# Antibody Fv contacts on a Prolixibacteraceae ATP-binding protein

An asparagine on a helical face of the target, an ATP-binding protein from Prolixibacteraceae, meets both domains of the starting antibody Fv. Aliphatic and charged side chains surround it. Every structure and binding outcome described here is computed rather than measured.

Target sequence: MNKNPEILAIKSDKQELKKVEQFLSRIFDENELPQKCFNKVLLCISEAVINSIEHGNKNDSRKKVDIEINCMKGNISIAVHDEGEGFDYTQVDDPTLRNNIKKEAGRGIHIIKSLCNHVEFRNEGKSVNINIDLQ

Starting Fv: VH: QVQLVQSGAEVKKPGASVKVSCKASGYTFADHFIHWVRQAPGQGLEWVGWILPLSDFTFYAQKFRGRVTMTRDTSISTAYMELSRLRSDDTAVYYCARLFLPGSGTSLDYWGRGTLVTVSS VL: QAVLTQPPSVSGAPGQRVTISCTGSSSNMGDGNDVHWYQQLPGTAPKLLIYGDNERHSGVPDRFSGSKSGTSASLAITGLQAEDEADYYCQSPGNRPSTFVFGGGTQLTVL

The two are predicted to dock like this:
Amino acid sequence: MNKNPEILAIKSDKQELKKVEQFLSRIFDENELPQKCFNKVLLCISEAVINSIEHGNKNDSRKKVDIEINCMKGNISIAVHDEGEGFDYTQVDDPTLRNNIKKEAGRGIHIIKSLCNHVEFRNEGKSVNINIDLQ
Amino acid sequence: QVQLVQSGAEVKKPGASVKVSCKASGYTFADHFIHWVRQAPGQGLEWVGWILPLSDFTFYAQKFRGRVTMTRDTSISTAYMELSRLRSDDTAVYYCARLFLPGSGTSLDYWGRGTLVTVSS
Amino acid sequence: QAVLTQPPSVSGAPGQRVTISCTGSSSNMGDGNDVHWYQQLPGTAPKLLIYGDNERHSGVPDRFSGSKSGTSASLAITGLQAEDEADYYCQSPGNRPSTFVFGGGTQLTVL
Repeated sequence: MNKNPEILAIKSDKQELKKVEQFLSRIFDENELPQKCFNKVLLCISEAVINSIEHGNKNDSRKKVDIEINCMKGNISIAVHDEGEGFDYTQVDDPTLRNNIKKEAGRGIHIIKSLCNHVEFRNEGKSVNINIDLQ
Repeated sequence: QVQLVQSGAEVKKPGASVKVSCKASGYTFADHFIHWVRQAPGQGLEWVGWILPLSDFTFYAQKFRGRVTMTRDTSISTAYMELSRLRSDDTAVYYCARLFLPGSGTSLDYWGRGTLVTVSS
Repeated sequence: QAVLTQPPSVSGAPGQRVTISCTGSSSNMGDGNDVHWYQQLPGTAPKLLIYGDNERHSGVPDRFSGSKSGTSASLAITGLQAEDEADYYCQSPGNRPSTFVFGGGTQLTVL
């Protein structure tokens, strides 16, 4: 059991997503996580990272995105941190705002909420914490 | 209604390349892995690989690595598979299919009609 | 081995029950790995029938059912009908994340 989170830092560039996939693949192999869950977790992490790159850091390649992964019994916890100004997710319940977010900036957040059991936004929207049950 | 509409049949000579298209409608294209599966005449299904259109991330079956390239254009909701250095045993129907996320996320719920690629000398 | 083995053919009369087996290994059917089933009617693309070992996809009649035990899975068709004449494929994840393996297919003939 890994008692410390695994950490990856990437530049705010979509090409860095290959590093995220390799990071996740290694974690799945080393912790013997159920391979059937890999696609869902990969999609969730990819959406969160892209949201941090595009909407958090505004594609500024000098800013980083930090990914922390913690494996627990039957669960994977993912935290994605950016260096941006944050995003107020409390407004996504408005149908008009949901449509705008879904079409433009908020598509990744909608996907994360639909795939994951627990999503928490912290640090004024600069961080997203995702929990996915692996059963 | 989800639809995957594929490009028409192709006839190619050995050594050439072919690029097959798969246009999606009825769902959010970027959010679903697109898999490519082929079927030689009278044979079974053979998995080729996938692309995640959101990020342009791809994974190819080992047999095709080095010869296949999967791309997409999200502005027209279209995925592409290009196979190079064609051989006669690449003659097959090439399907695109959408990953079905419910359950384990390891099945394919909607398929294109297929694109016949014939490689003959 | 990363192979799913199916009988090449099965047959049945209308109204009868037929089963189609799919045998694999612990790497593709073992702990946590689902088996899925597809129907391919002549001249058409495959269609998802059963996912997650035993869940029917939308619009699939309840006379189709799936089961899995150990490294063996089974598709059962009851009340066999002429339109069930098709090729049937099982599929599982491969032995690497996000890879897929198909069985060799089973040709069902309705007598």

Numbering runs sequentially along each chain. Antibody residues are marked VH or VL, and unmarked residues belong to the target, including that asparagine, Asn39. Each step is made on, and compared with, the template: the best design so far.

## The VL loops beside Gln35 and Lys36

Step 1 combines VL p.Arg96Lys with VL p.Ser98Leu, and predicted binding is weaker. In the template's CDR-L3, VL Arg96 only grazes Gln35, while VL Ser98 hydrogen-bonds to Asn39. Lysine preserves the charge, whereas leucine adds bulk and removes the hydroxyl. The variant has no reliable pose, and neither mutation can be singled out.

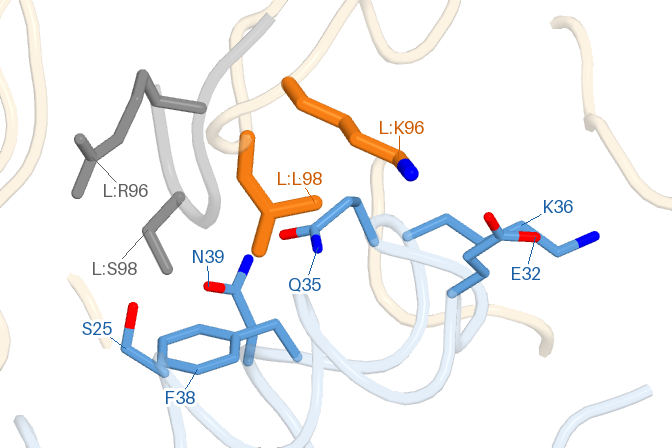
VL p.Arg96Lys and p.Ser98Leu near Gln35, Phe38 and Asn39, with old side chains gray, new ones orange and target residues blue. Here and below, any dashes link polar atoms that lie close in one sampled model; some don't hold up in repeat predictions, and the text doesn't count them.

In step 2, VL p.Asn33Asp is predicted to impair binding severely. VL Asn33, in CDR-L1, has marginal contact with Lys36. A carboxylate might seem a good partner for that lysine, but the variant cannot be placed with confidence, and the contacts leave the loss unexplained.

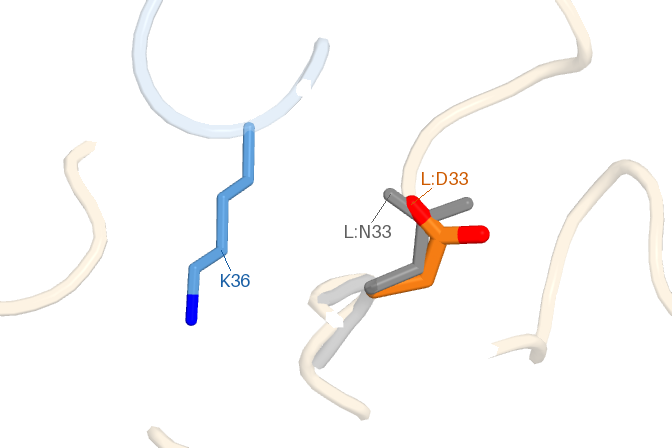
VL p.Asn33Asp beside Lys36, with the variant overlaid on the template's pose.

Step 3 introduces VL p.Asp34Ile, and the Fv is predicted to bind more weakly. VL Asp34 also lies just within reach of Lys36. Isoleucine may forfeit an electrostatic attraction, although there is no dependable model of the new complex to show this.

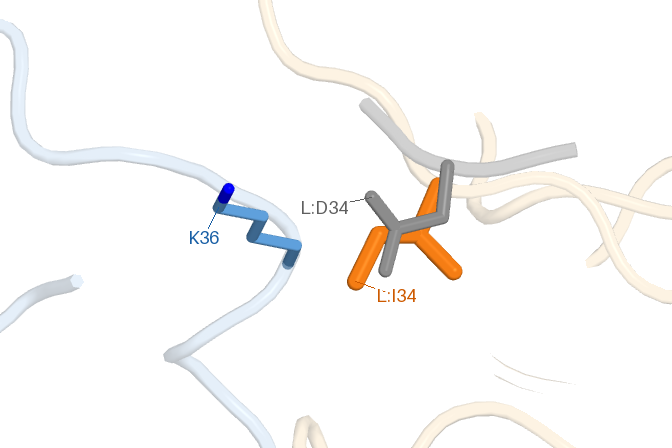
VL p.Asp34Ile beside Lys36.

## CDR-H1 and CDR-L3 on either side of Asn39

Step 4 pairs VH p.Asp31Tyr with VL p.Arg96Ser, and predicted binding is stronger. VH Asp31, in CDR-H1, forms a salt bridge with Arg107 but sits close to the like charge of Glu47. Tyrosine instead rests against Arg107, Gly108 and Ile111 and hydrogen-bonds to the Gly108 backbone. VL Ser96 brushes Gln35, as the arginine does. Elsewhere, VH Phe57 gains contact with Leu17, and VL Ser98 loses its bond to Asn39. Relieved repulsion and added ring packing are plausible causes, but the mutations are not tested separately. Both enter the template.

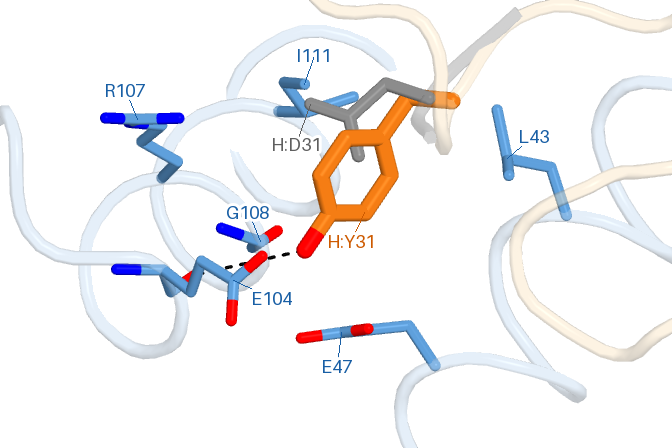
VH p.Asp31Tyr among Glu47, Arg107, Gly108 and Ile111.

Step 5, VL p.Ser98Asn, leaves predicted binding essentially unchanged. The serine, which now hydrogen-bonds to Glu21, gives way to an asparagine lying against Phe38. One interaction seems to offset the other, and the template retains serine.

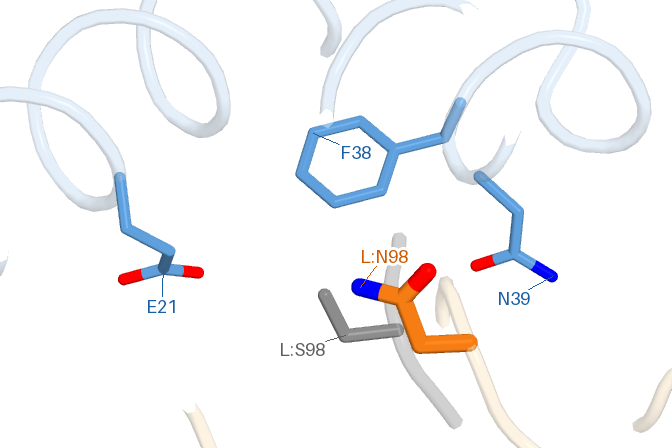
VL p.Ser98Asn with Glu21, Phe38 and Asn39.

## CDR-H2 against the helical face

With VH p.Leu54Arg and VH p.Ser55Arg in step 6, the Fv is predicted to bind far more weakly. VH Leu54 covers Ser46, Glu47 and Ile50, while VH Ser55 skims Leu17, Ser46 and Ile50. No convincing pose emerges for the variant. Long, charged side chains probably fit this partly hydrophobic patch poorly despite nearby Glu47, though either mutation could be responsible.

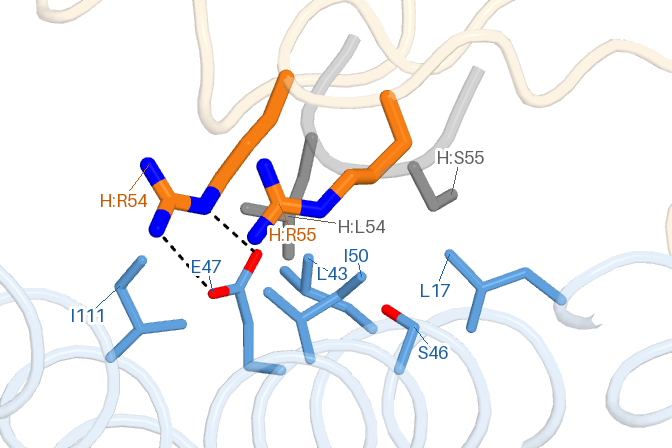
VH p.Leu54Arg and p.Ser55Arg near Leu17, Ser46, Glu47 and Ile50.

In step 7, VH p.Phe57Leu is predicted to improve binding greatly. The phenylalanine contacts Leu17, Glu21 and Leu42; leucine keeps these and adds Lys18. Around it, the VH Thr58 backbone hydrogen-bonds to Lys18, VH Ser55 meets Ile50 and VH Phe59 meets Glu21. CDR-H3 gives up the backbone bond from VH Gly103 to Lys40 and the contact of VH Ser104 with Lys36. The smaller hydrophobic side chain may let CDR-H2 settle closer to the helices. This variant becomes the template.

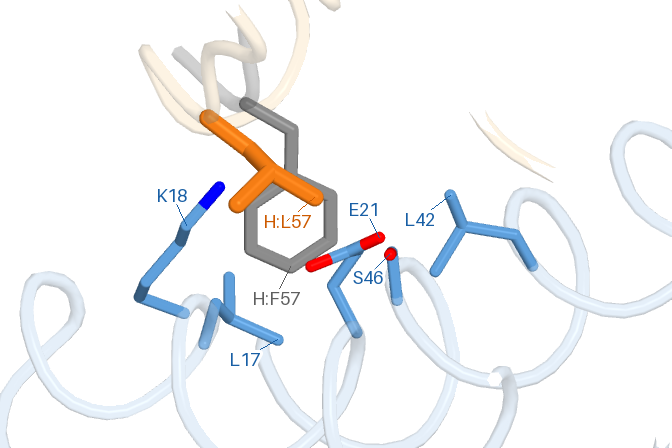
VH p.Phe57Leu among Leu17, Lys18, Glu21 and Leu42.

Step 8 introduces VH p.Ser55Met, and predicted binding is much weaker. Serine contacts Ile50, whereas methionine also reaches Leu17 and Ser46. However, VH Leu54 loses Ile50, VH Leu101 loses Asn39, and the backbone bond between VL Gly32 and Gln35 disappears. Although the VH Gly103 and VH Ser104 contacts return, the extra bulk appears to unseat other parts of the Fv. More local contact need not mean a better interface.

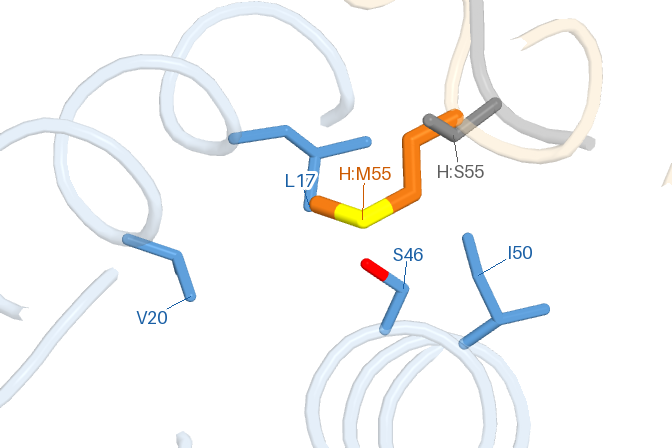
VH p.Ser55Met with Leu17, Val20, Ser46 and Ile50.

Together, VH p.Leu52Asp and VH p.Leu99Thr in step 9 are predicted to impair binding sharply. In the template, VH Leu52 lies against Leu43, and VH Leu99 of CDR-H3 against Asn39. The variant's placement is uncertain. Burying a carboxylate against leucine is likely to be costly, and threonine has less reach than leucine, but their shares of the loss are unknown.

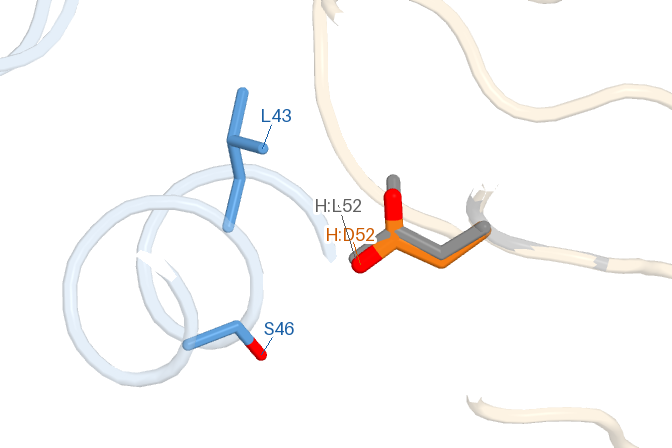
VH p.Leu52Asp near Leu43 and Ser46, with the variant overlaid on the template's pose.

## The Ile111 and Phe38 flanks

Step 10 combines VH p.Tyr31Gly with VL p.Ser96Thr, giving an Fv predicted to bind much more weakly. In this template, VH Tyr31 hydrogen-bonds to Glu47 and lies across Glu47, Gly108 and Ile111. Glycine scarcely reaches Leu43 and Ile111. VL Thr96 keeps the faint contact with Gln35, but VL Gly32 and VL Asn33 lose their interactions with that residue. Removing the ring is a likely cause, though threonine may contribute.

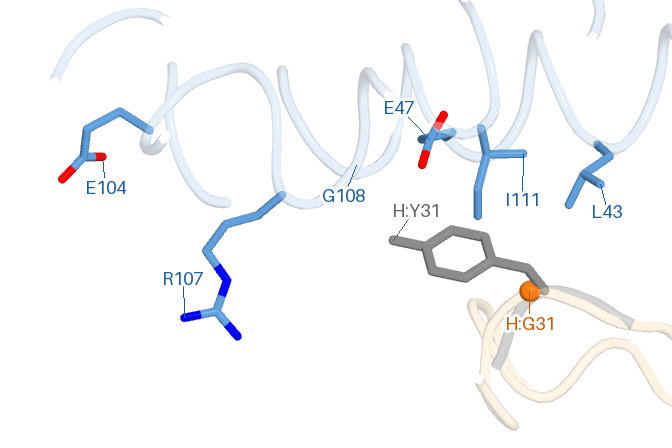
VH p.Tyr31Gly with Leu43, Glu47, Gly108 and Ile111.

After VH p.Phe33Asn and VL p.Pro97Thr in step 11, predicted binding is far weaker. VH Phe33 covers Asn39 and Leu42, whereas asparagine makes no persistent contact. VL Pro97 spans Ser25, Asp29, Gln35 and Phe38, of which threonine retains only Gln35 and Phe38. VH Trp50 also loses Leu42, and VH Thr58 its bond to Lys18. Each mutation trades a nonpolar ring for a polar group, and either may account for the loss.

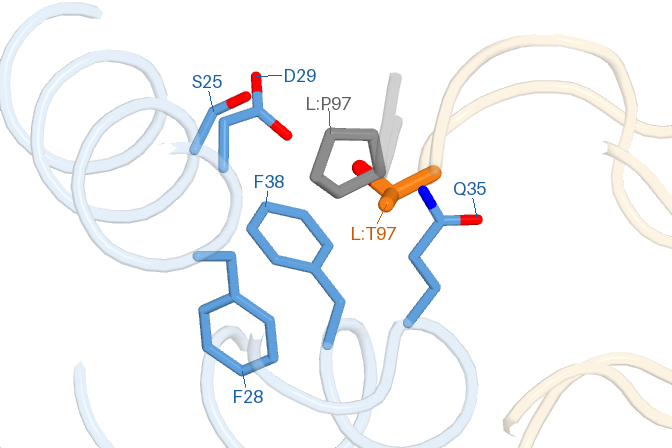
VL p.Pro97Thr among Ser25, Asp29, Gln35 and Phe38.

In step 12, VH p.Tyr31Trp is predicted to impair binding. Tryptophan stays against Ile111 but loses tyrosine's packing with Glu47 and Gly108 and its hydrogen bond to Glu47. This suggests that aromatic bulk is insufficient, and that the phenol's shape or hydroxyl matters.

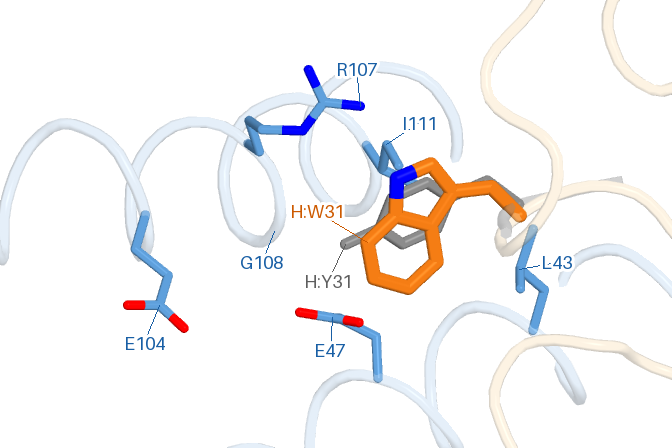
VH p.Tyr31Trp with Glu47, Gly108 and Ile111.

Step 13, VL p.Phe100Gln, has little effect on predicted binding. This CDR-L3 phenylalanine only grazes Asn39, and glutamine forms no lasting contact, so there is apparently little to lose. The template keeps phenylalanine.

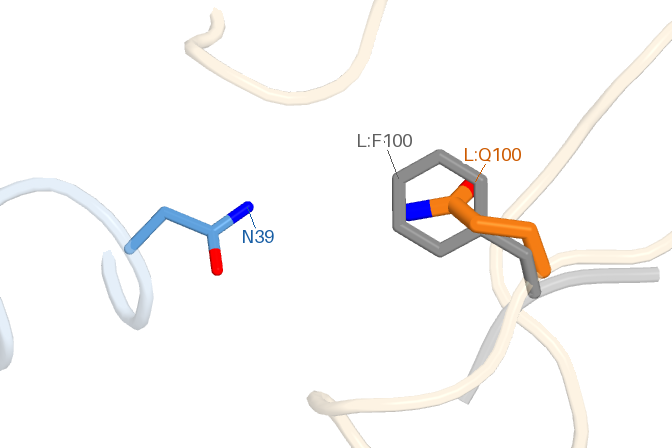
VL p.Phe100Gln beside Asn39.

With VL p.Ser96Ile in step 14, the Fv is predicted to bind more weakly. Both side chains merely brush Gln35, so local contacts do not explain the result. Elsewhere, VH Ser55, VH Phe59 and VH Leu101 lose Ile50, Glu21 and Asn39, respectively, while VH Ser104 gains Lys36 and VL Ser98 gains Phe38. The branched residue may act indirectly by shifting the pose.

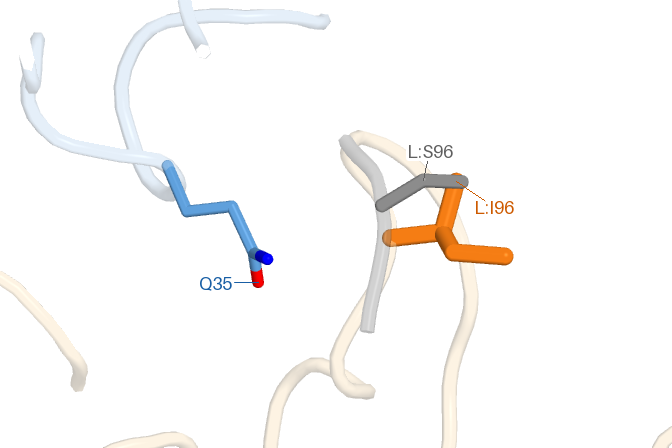
VL p.Ser96Ile beside Gln35.

## The interface as a whole

The best design is the template from step 7, carrying VH p.Asp31Tyr, VH p.Phe57Leu and VL p.Arg96Ser. It is predicted to bind far more tightly than the starting Fv, and its interface is modelled with confidence.

Final Fv: VH: QVQLVQSGAEVKKPGASVKVSCKASGYTFAYHFIHWVRQAPGQGLEWVGWILPLSDLTFYAQKFRGRVTMTRDTSISTAYMELSRLRSDDTAVYYCARLFLPGSGTSLDYWGRGTLVTVSS VL: QAVLTQPPSVSGAPGQRVTISCTGSSSNMGDGNDVHWYQQLPGTAPKLLIYGDNERHSGVPDRFSGSKSGTSASLAITGLQAEDEADYYCQSPGNSPSTFVFGGGTQLTVL

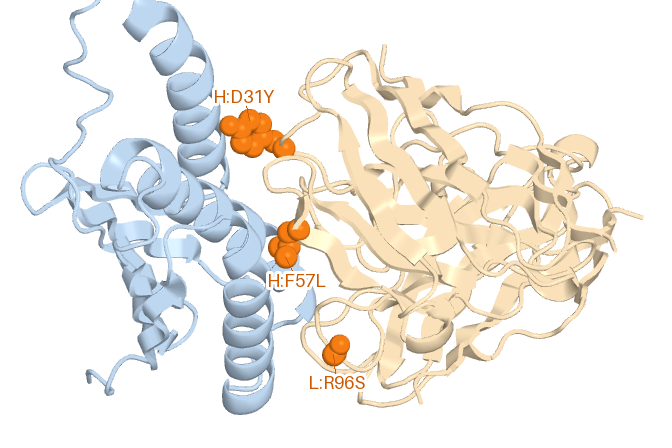
The final complex, with the target pale blue, the Fv pale orange and side chains that differ from the start as orange spheres.

The predictions favor nonpolar side chains of matched size along the helical face. Leucine is preferred to phenylalanine at VH 57, against Leu17 and Leu42, and small serine to methionine at VH 55, beside Ile50. At VH 31 they favor tyrosine, which combines packing against Gly108 and Ile111 with a hydrogen bond to Glu47. VH Phe33, VH Leu52, VH Leu54, VH Leu99 and VL Pro97 also appear worth keeping, though that evidence comes from paired mutations.

In VL, the predictions favor retaining VL Asn33 and VL Asp34 near Lys36, and serine over isoleucine at VL 96, while tolerating asparagine at VL 98 and glutamine at VL 100. They disfavor variants that place new charges against the aliphatic patch, strip away packing rings, or add bulk where a small residue already fits.